The target is the protein component of bacterial ribonuclease P: MLPKENRLQSRDFKIVYKQGKKYRGKYGMLIVTRNNTEQESRIGFVVSKKIGNAVMRHRMTRILREICRDIFKNREKEKGFKCIYVAFEYCNSSLVLRDELSKHFKNAFRDFKKS

The starting design is a 90-residue minibinder: MDREKLEKKAKKLKKESEKSLRKAGIDIKITVEITYDEDNPDEAEVVIDAGGLGTVAAVLEDEDDLVEVIIEFYILAEEIIEKYKALKNQ

Computed backbone of the complex, before any changes:
């Protein structure tokens, strides 16, 4: 379960979606902004009907939330990130999705550290 | 999950979405349906239909997850607006 403090707020989605830096992979895209004055990092997931049926979408979203809970927990000094993940293709492998998301976040943490 | 809060946020989303599309010249009624899951009582499914022009849906574990439906609907609305502009260009 993703903690409540790590869930993207509705007031932030337009800024993230319109202005965020995009990191594309096979299964999805991570869109990232940062506000260094905030303590928590936040994410929302878009796993649309084109990805699969309700069962498939729910399973993939649960996997993604679990991965991001772990990523945010272990990176306390990378604070204030606001993110949207947009799925491109169904994947039910935690290992595969974790590899992709970890690479996206590694690149984002590097890029926003210098900005 | 706070069901009353979810329902209030969904009603607001319906009104704001209808207003935004109307400003783009698209006057449609948006329907929002919330279905609660007896097998997973902390979950809800939200389905939004844009007058037959498209449908978005997500399963929420918290009322704050409504933003995920909002984002999906925002993307759909941009597609609808873009198609209407293309039709005017013939």
């Amino acid at each position: 379960m993703l903690p409540k403090e790590n869930r993207l707020q509705s007031r932030d989605f337009k800024i993230v979606y319109k202005q965020g830096k995009k990191y594309r992979g096979k299964y999805g895209m991570l869109i990232v902004t940062r506000n260094n004055t905030e303590q928590e990092s936040r994410i929302g997931f878009v796993v649309s009907k084109k990805i699969g049926n309700a069962v498939m979408r729910h399973r993939m979203t649960r996997i993604l939330r679990e991965i991001c809970r772990d990523i945010f927990k272990n990176r306390e000094k990378e604070k204030g990130f606001k993110c949207i993940y947009v799925a491109f293709e169904y994947c039910n492998s935690s290992l595969v999705l974790r590899d992709e998301l970890s690479k996206h976040f590694k690149n984002a943490f590097r890029d926003f550290k210098k900005s | 999950m706070d069901r009353e809060k979810l329902e209030k946020k969904a009603k607001k989303l319906k009104k704001e979405s209808e207003k935004s599309l109307r400003k783009a010249g698209i006057d449609i009624k948006i329907t929002v349906e919330i279905t609660y899951d007896e097998d997973n009582p902390d979950e809800a499914e939200v389905v939004i239909d844009a007058g037959g022009l498209g449908t978005v849906a997500a399963v929420l574990e918290d009322e704050d997850d409504l933003v995920e439906v909002i984002i999906e609907f925002y993307i759909l609305a941009e597609e609808i607006i873009e198609k209407y502009k293309a039709l005017k260009n013939q």

At the site, the binder's second helix lies against target strand residues Gly44, Phe45, Val46 and Ile84 and helix residues Phe13 and Tyr17. Nearby, acidic binder side chains meet the target's Lys4, Arg7, Arg62 and Arg65. All structures and binding changes described here are computational predictions, not experimental observations.

The first trial, Glu68 to Val in the binder's second helix, is worth a look because it is predicted to impair binding severely. Glu68 rests on target Gly44 and Phe45, hydrogen-bonds to the Phe45 backbone and forms a salt bridge with Arg65. Valine cannot supply those polar contacts, and the variant has no reliable modelled pose. The starting design remains the current lead.

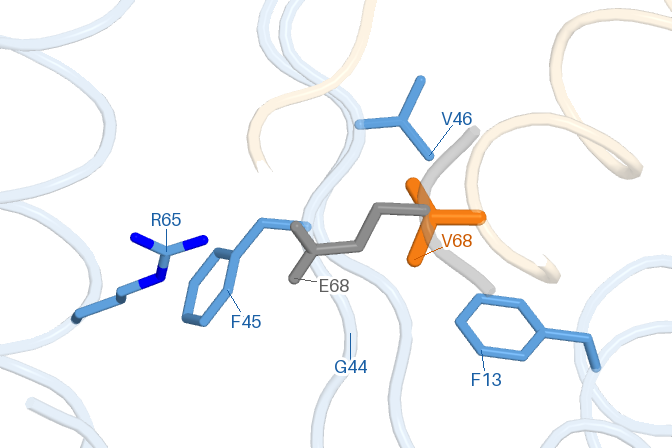
Glu68 to Val near target Gly44, Phe45 and Arg65, with the old side chain gray, the new one orange and target residues blue. Dashes in these pictures mark polar contacts in a single prediction; the description keeps to bonds found in a majority of the models.

The Ile71 to Tyr variant is set against the current lead, and its predicted binding is inferior. Ile71, a turn further along the helix, nestles among target Phe13, Val46 and Ile84. The variant's placement is uncertain, but tyrosine may be too large for this hydrophobic space.

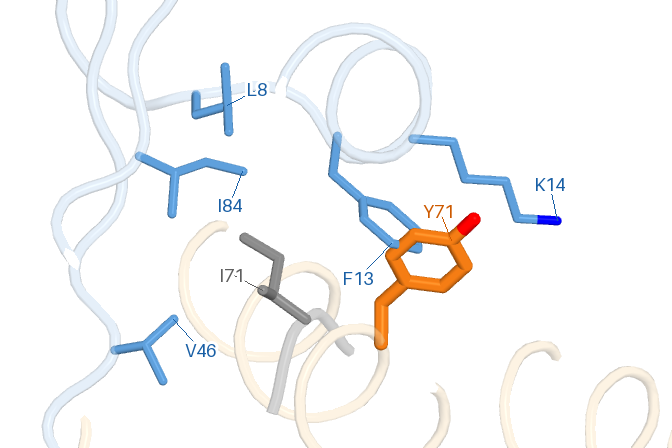
Ile71 to Tyr, overlaid on the earlier pose, with target Phe13, Val46 and Ile84.

Following Glu68 to Trp, the binder is expected to bind far more weakly. No dependable pose emerges. Like valine, tryptophan removes the carboxylate that engages the target's Phe45 backbone and Arg65, suggesting that hydrophobic bulk cannot replace it.

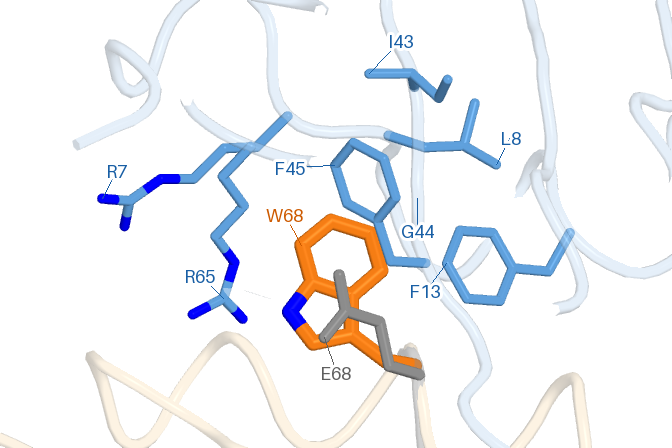
Glu68 to Trp, with target Gly44, Phe45 and Arg65.

Glu72 to Trp deserves attention because it sharply impairs modelled binding. Glu72 lies on the second helix against target Val46 and Ser48. A bulky indole may not fit there, though the variant cannot be placed firmly enough to tell.

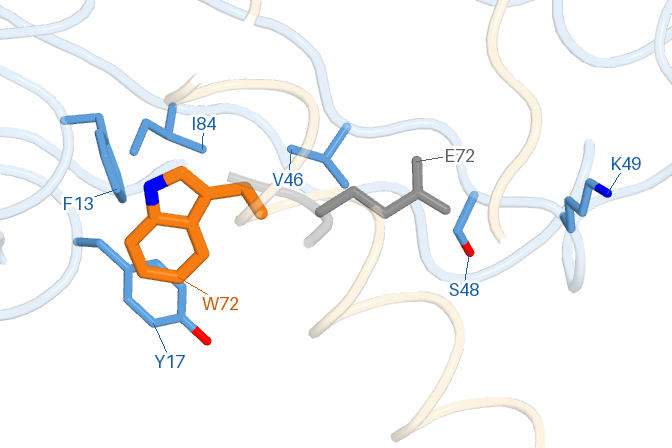
Glu72 to Trp, overlaid on the earlier pose, with target Val46 and Ser48.

Set against the current lead, the Glu68 to Asp variant has far superior predicted binding. Aspartate keeps the packing on target Gly44 and Phe45, the backbone hydrogen bond and the Arg65 salt bridge. Being one methylene shorter, it may make them with less strain. Elsewhere, binder Glu45 gains a salt bridge to target Arg57, while binder Val67 loses touch with target Gln9, Ser10 and Phe13. This variant becomes the current lead.

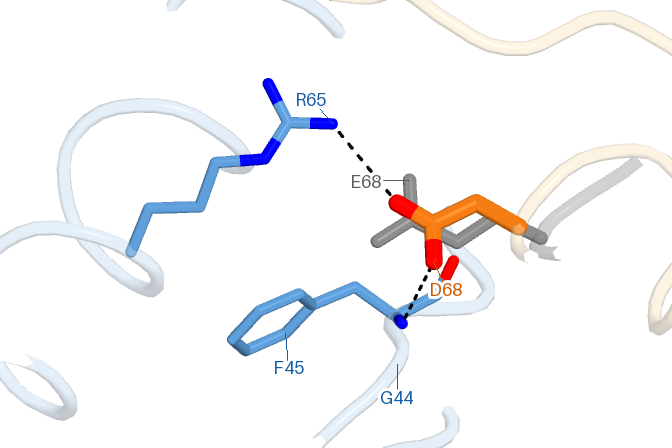
Glu68 to Asp, with target Gly44, Phe45 and Arg65.

After Val67 to Leu, the binder is predicted to bind much more weakly. In the current lead, this helix position touches target Leu8. The longer leucine might crowd that target loop, but without a trustworthy pose this is conjecture.

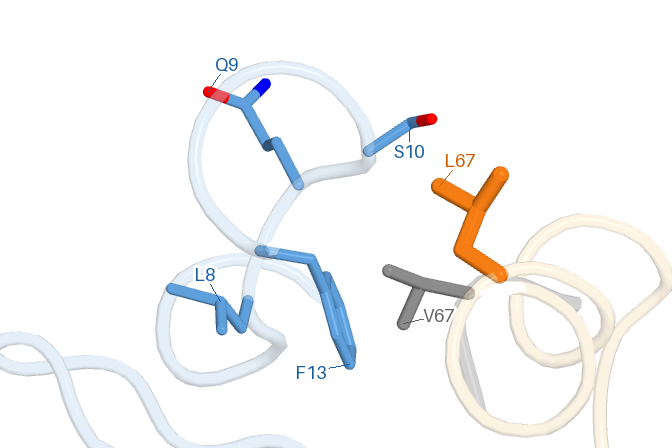
Val67 to Leu, with target Leu8, Gln9, Ser10 and Phe13.

Asp65 to Gln merits a look because it greatly impairs computed binding. Asp65, early in the second helix, leans on target Arg7 and forms salt bridges with Arg7 and Arg65. The variant's pose is unresolved, and the likely cost is that a neutral amide cannot balance those arginines.

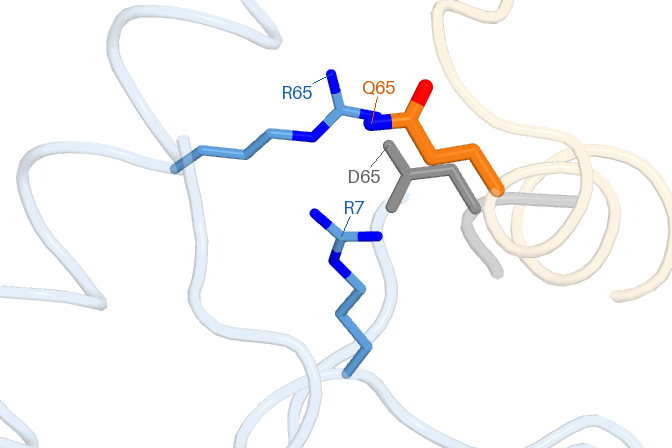
Asp65 to Gln, with target Arg7 and Arg65.

The Val67 to Glu variant is compared with the current lead, and its predicted binding is inferior. Glutamate trades the packing on target Leu8 for hydrogen bonds to the backbone and side chain of Ser10. Binder Asp64 settles against target Lys4 and Arg7, but binder Lys5 approaches the like-charged Lys4. Binder Glu43, Glu45 and Thr55 also lose contacts with target His58, Arg57 and Lys49, respectively. The new hydrogen bonds apparently do not cover these costs.

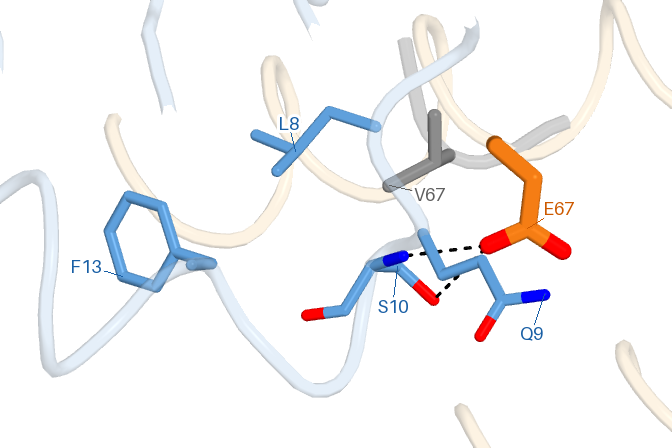
Val67 to Glu, with target Leu8, Gln9, Ser10 and Phe13.

Following Ile70 to Glu, the binder is expected to bind more strongly. Isoleucine at this helix position contacts target Phe13. Glutamate preserves that contact and adds a hydrogen bond to target Ser10, so it seems to suit a spot where an aromatic ring adjoins a polar loop. Glu70 joins Asp68 in the current lead.

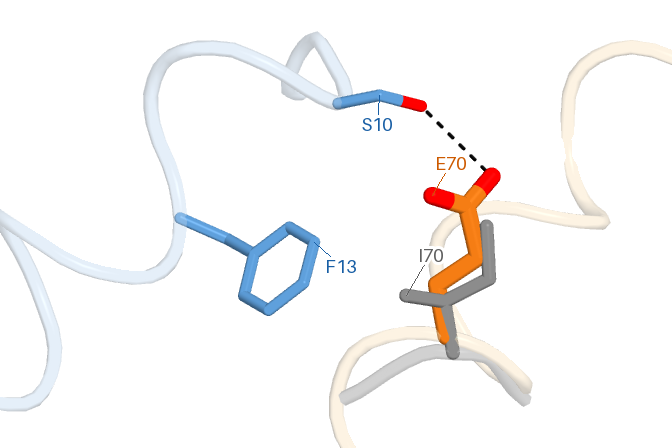
Ile70 to Glu, with target Ser10 and Phe13.

Asp62 to Gln is of interest because it is predicted to impair binding heavily. Asp62, in the loop before the second helix, pairs with target Lys4 and rests on Arg7, whereas glutamine only grazes target Met1 and Arg7. Binder Glu63 also loses its salt bridge to Lys4, and binder Asp65 its packing on Arg7. Removing the charge probably loosens this acidic stretch from the target's basic N-terminal segment.

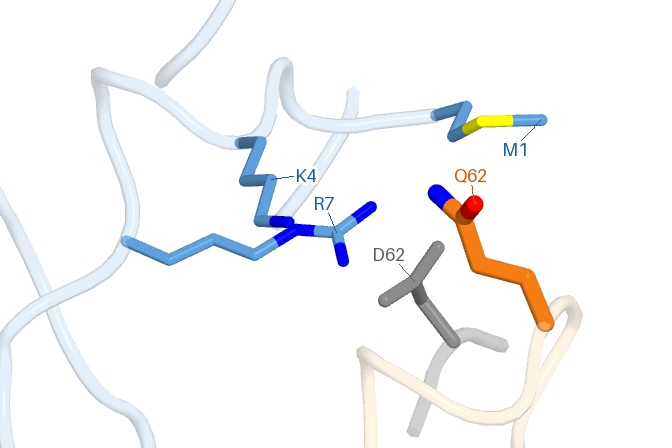
Asp62 to Gln, with target Met1, Lys4 and Arg7.

When the Glu70 to Ser variant is set against the current lead, its modelled binding is inferior. Serine still touches target Phe13 but loses the hydrogen bond to Ser10, presumably because it is too short. Isoleucine lacks that bond too, which supports it as the source of glutamate's advantage.

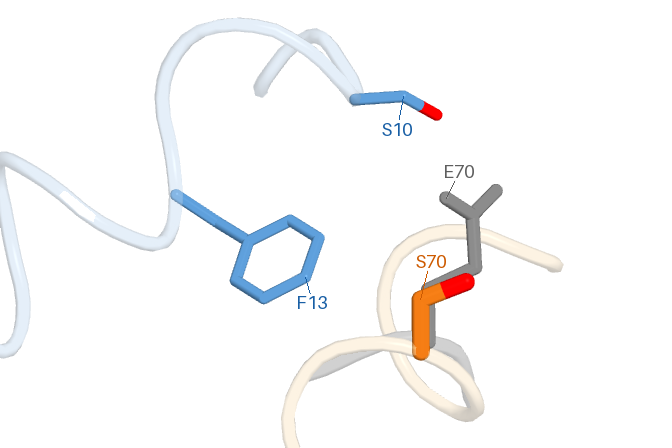
Glu70 to Ser, with target Ser10 and Phe13.

With Asp64 changed to Ser, the binder is predicted to bind more weakly. Near the start of the second helix, a salt bridge to target Lys4 gives way to faint contact with Lys4 and Arg7. Binder Glu61 also loses its salt bridge to target Arg62. Negative charge again appears useful beside this basic surface.

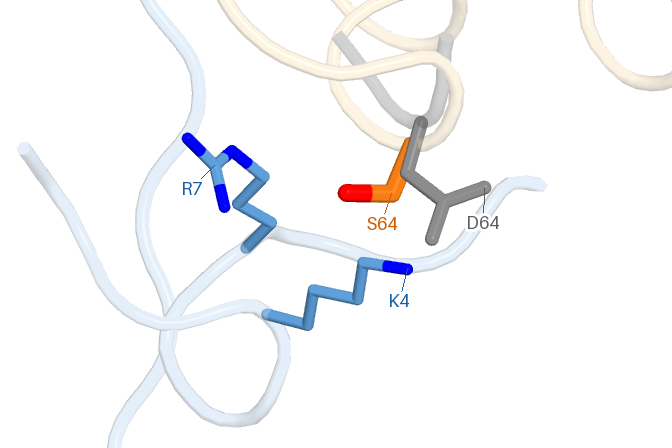
Asp64 to Ser, with target Lys4 and Arg7.

Glu61 to Asn is worth examining because it impairs predicted binding. From the binder loop, Glu61 forms salt bridges with target Arg62 and Arg65 and lies along Arg65. The shorter, neutral asparagine offers only a hydrogen bond to Arg65. A new salt bridge between binder Asp62 and target Arg7 seems insufficient to compensate.

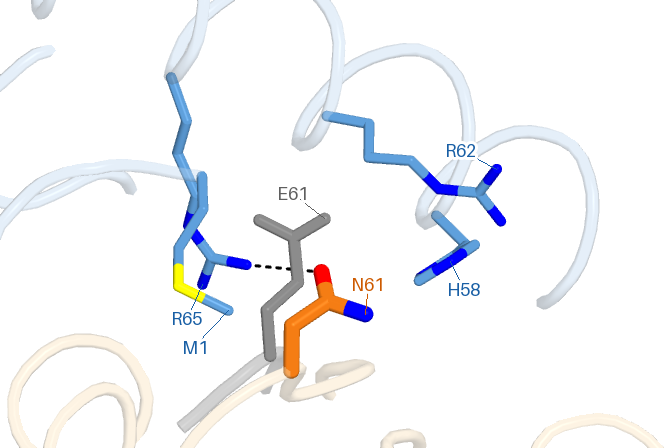
Glu61 to Asn, with target Arg62 and Arg65.

The Glu72 to Ala variant is weighed against the current lead, and its computed binding is superior. Alanine keeps contact with target Val46 and gives up Ser48. Binder Val56 now reaches Val46 too, and binder Glu45 settles on target Ala54 and His58. A small side chain may let the surfaces close up, consistent with tryptophan's poor result. The gain comes although binder Asp62 and Glu63 lose their salt bridges to target Lys4, and Asp62 its packing on Arg7, so those particular contacts appear dispensable here. Ala72 is carried forward.

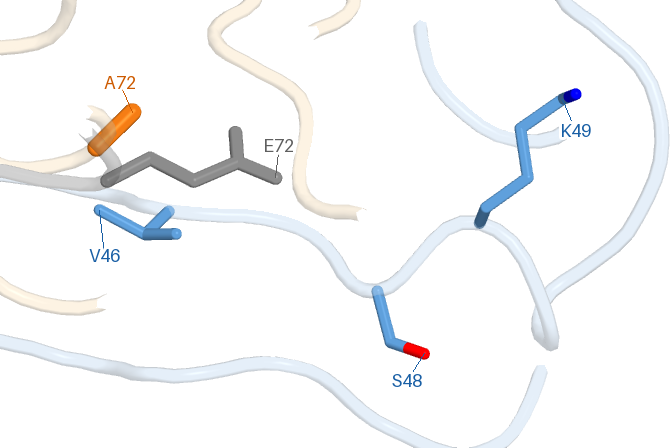
Glu72 to Ala, with target Val46, Ser48 and Lys49.

Following Glu78 to Asp, the binder is expected to bind about as strongly as before. Either acid, late in the second helix, rests against target Tyr17, so length seems to matter little. Binder Val47 and Glu61 gain packing on target Lys49 and Arg62, respectively, while binder Asp64 loses a salt bridge to target Arg7. The current lead keeps Glu78.

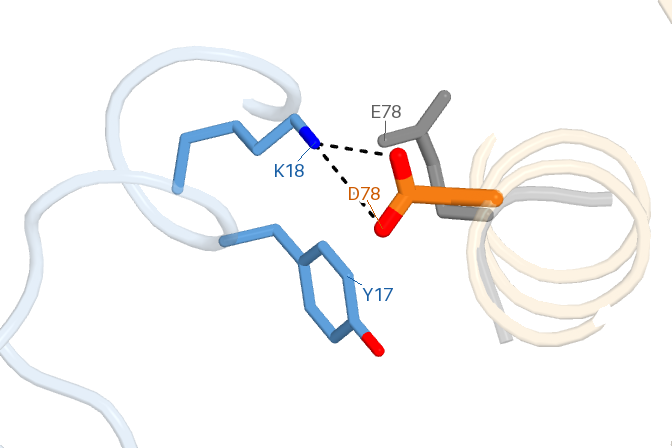
Glu78 to Asp, with target Tyr17 and Lys18.

Glu45 to Gln is worth a look because it leaves predicted binding essentially unmoved. Glu45, on the binder's second strand, touches target Ala54 and His58 and pairs with Arg57. Glutamine stays against Ala54 and hydrogen-bonds to its backbone and to Arg57. Binder Glu43 meanwhile swaps a salt bridge with target Arg62 for a hydrogen bond to His58. These exchanges plausibly cancel, and Glu45 stays.

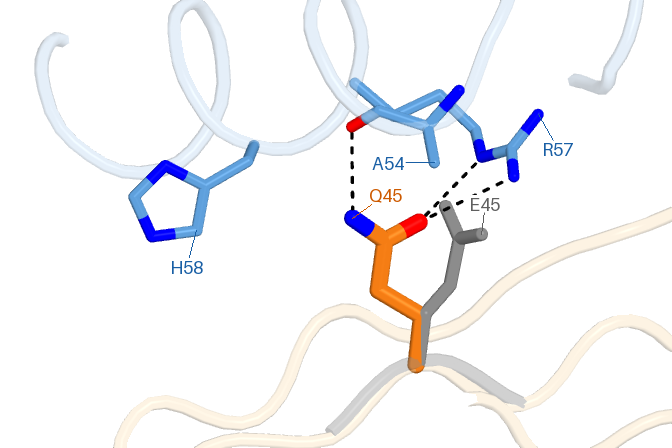
Glu45 to Gln, with target Ala54, Arg57 and His58.

The best design overall carries Glu68 to Asp, Ile70 to Glu and Glu72 to Ala, and is predicted to bind far better than the start, with a confidently modelled interface: MDREKLEKKAKKLKKESEKSLRKAGIDIKITVEITYDEDNPDEAEVVIDAGGLGTVAAVLEDEDDLVDVEIAFYILAEEIIEKYKALKNQ

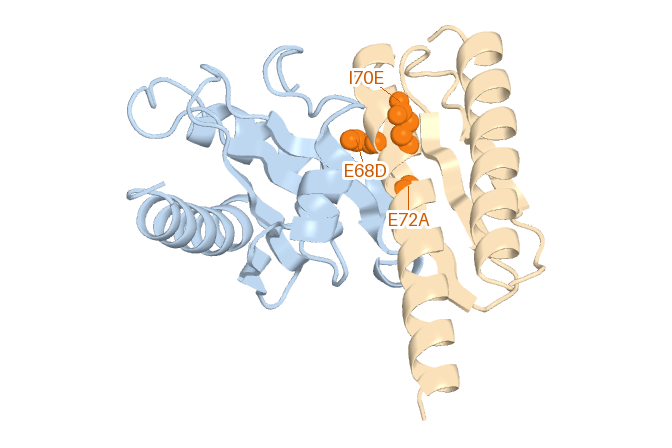
The final complex, with the target pale blue, the binder pale orange and the side chains that differ from the start as orange spheres.

Against this target, the predictions favor an acidic loop leading into a closely fitted helix. Binder Glu61, Asp62, Asp64 and Asp65 face the target's Lys4, Arg7, Arg62 and Arg65, and every neutral replacement tried there fares worse. Binder position 68 favors a carboxylate, aspartate over glutamate, to meet the target's Phe45 backbone and Arg65. Position 70 favors glutamate, which reaches target Ser10 while touching Phe13.

The binder's nonpolar positions do best with modest side chains: Val67 beside target Leu8, Ile71 among target Phe13, Val46 and Ile84, and Ala72 against Val46. Binder Tyr74 and Ile75 against target Tyr17, and a backbone hydrogen bond from binder Ala57 to target Val47, also feature in the modelled interface, though no trial tests them. Binder positions 45 and 78 tolerate conservative edits. The predictions argue against neutralizing the acidic stretch, putting a hydrophobic residue at 68, or enlarging the side chains at 67, 71 and 72.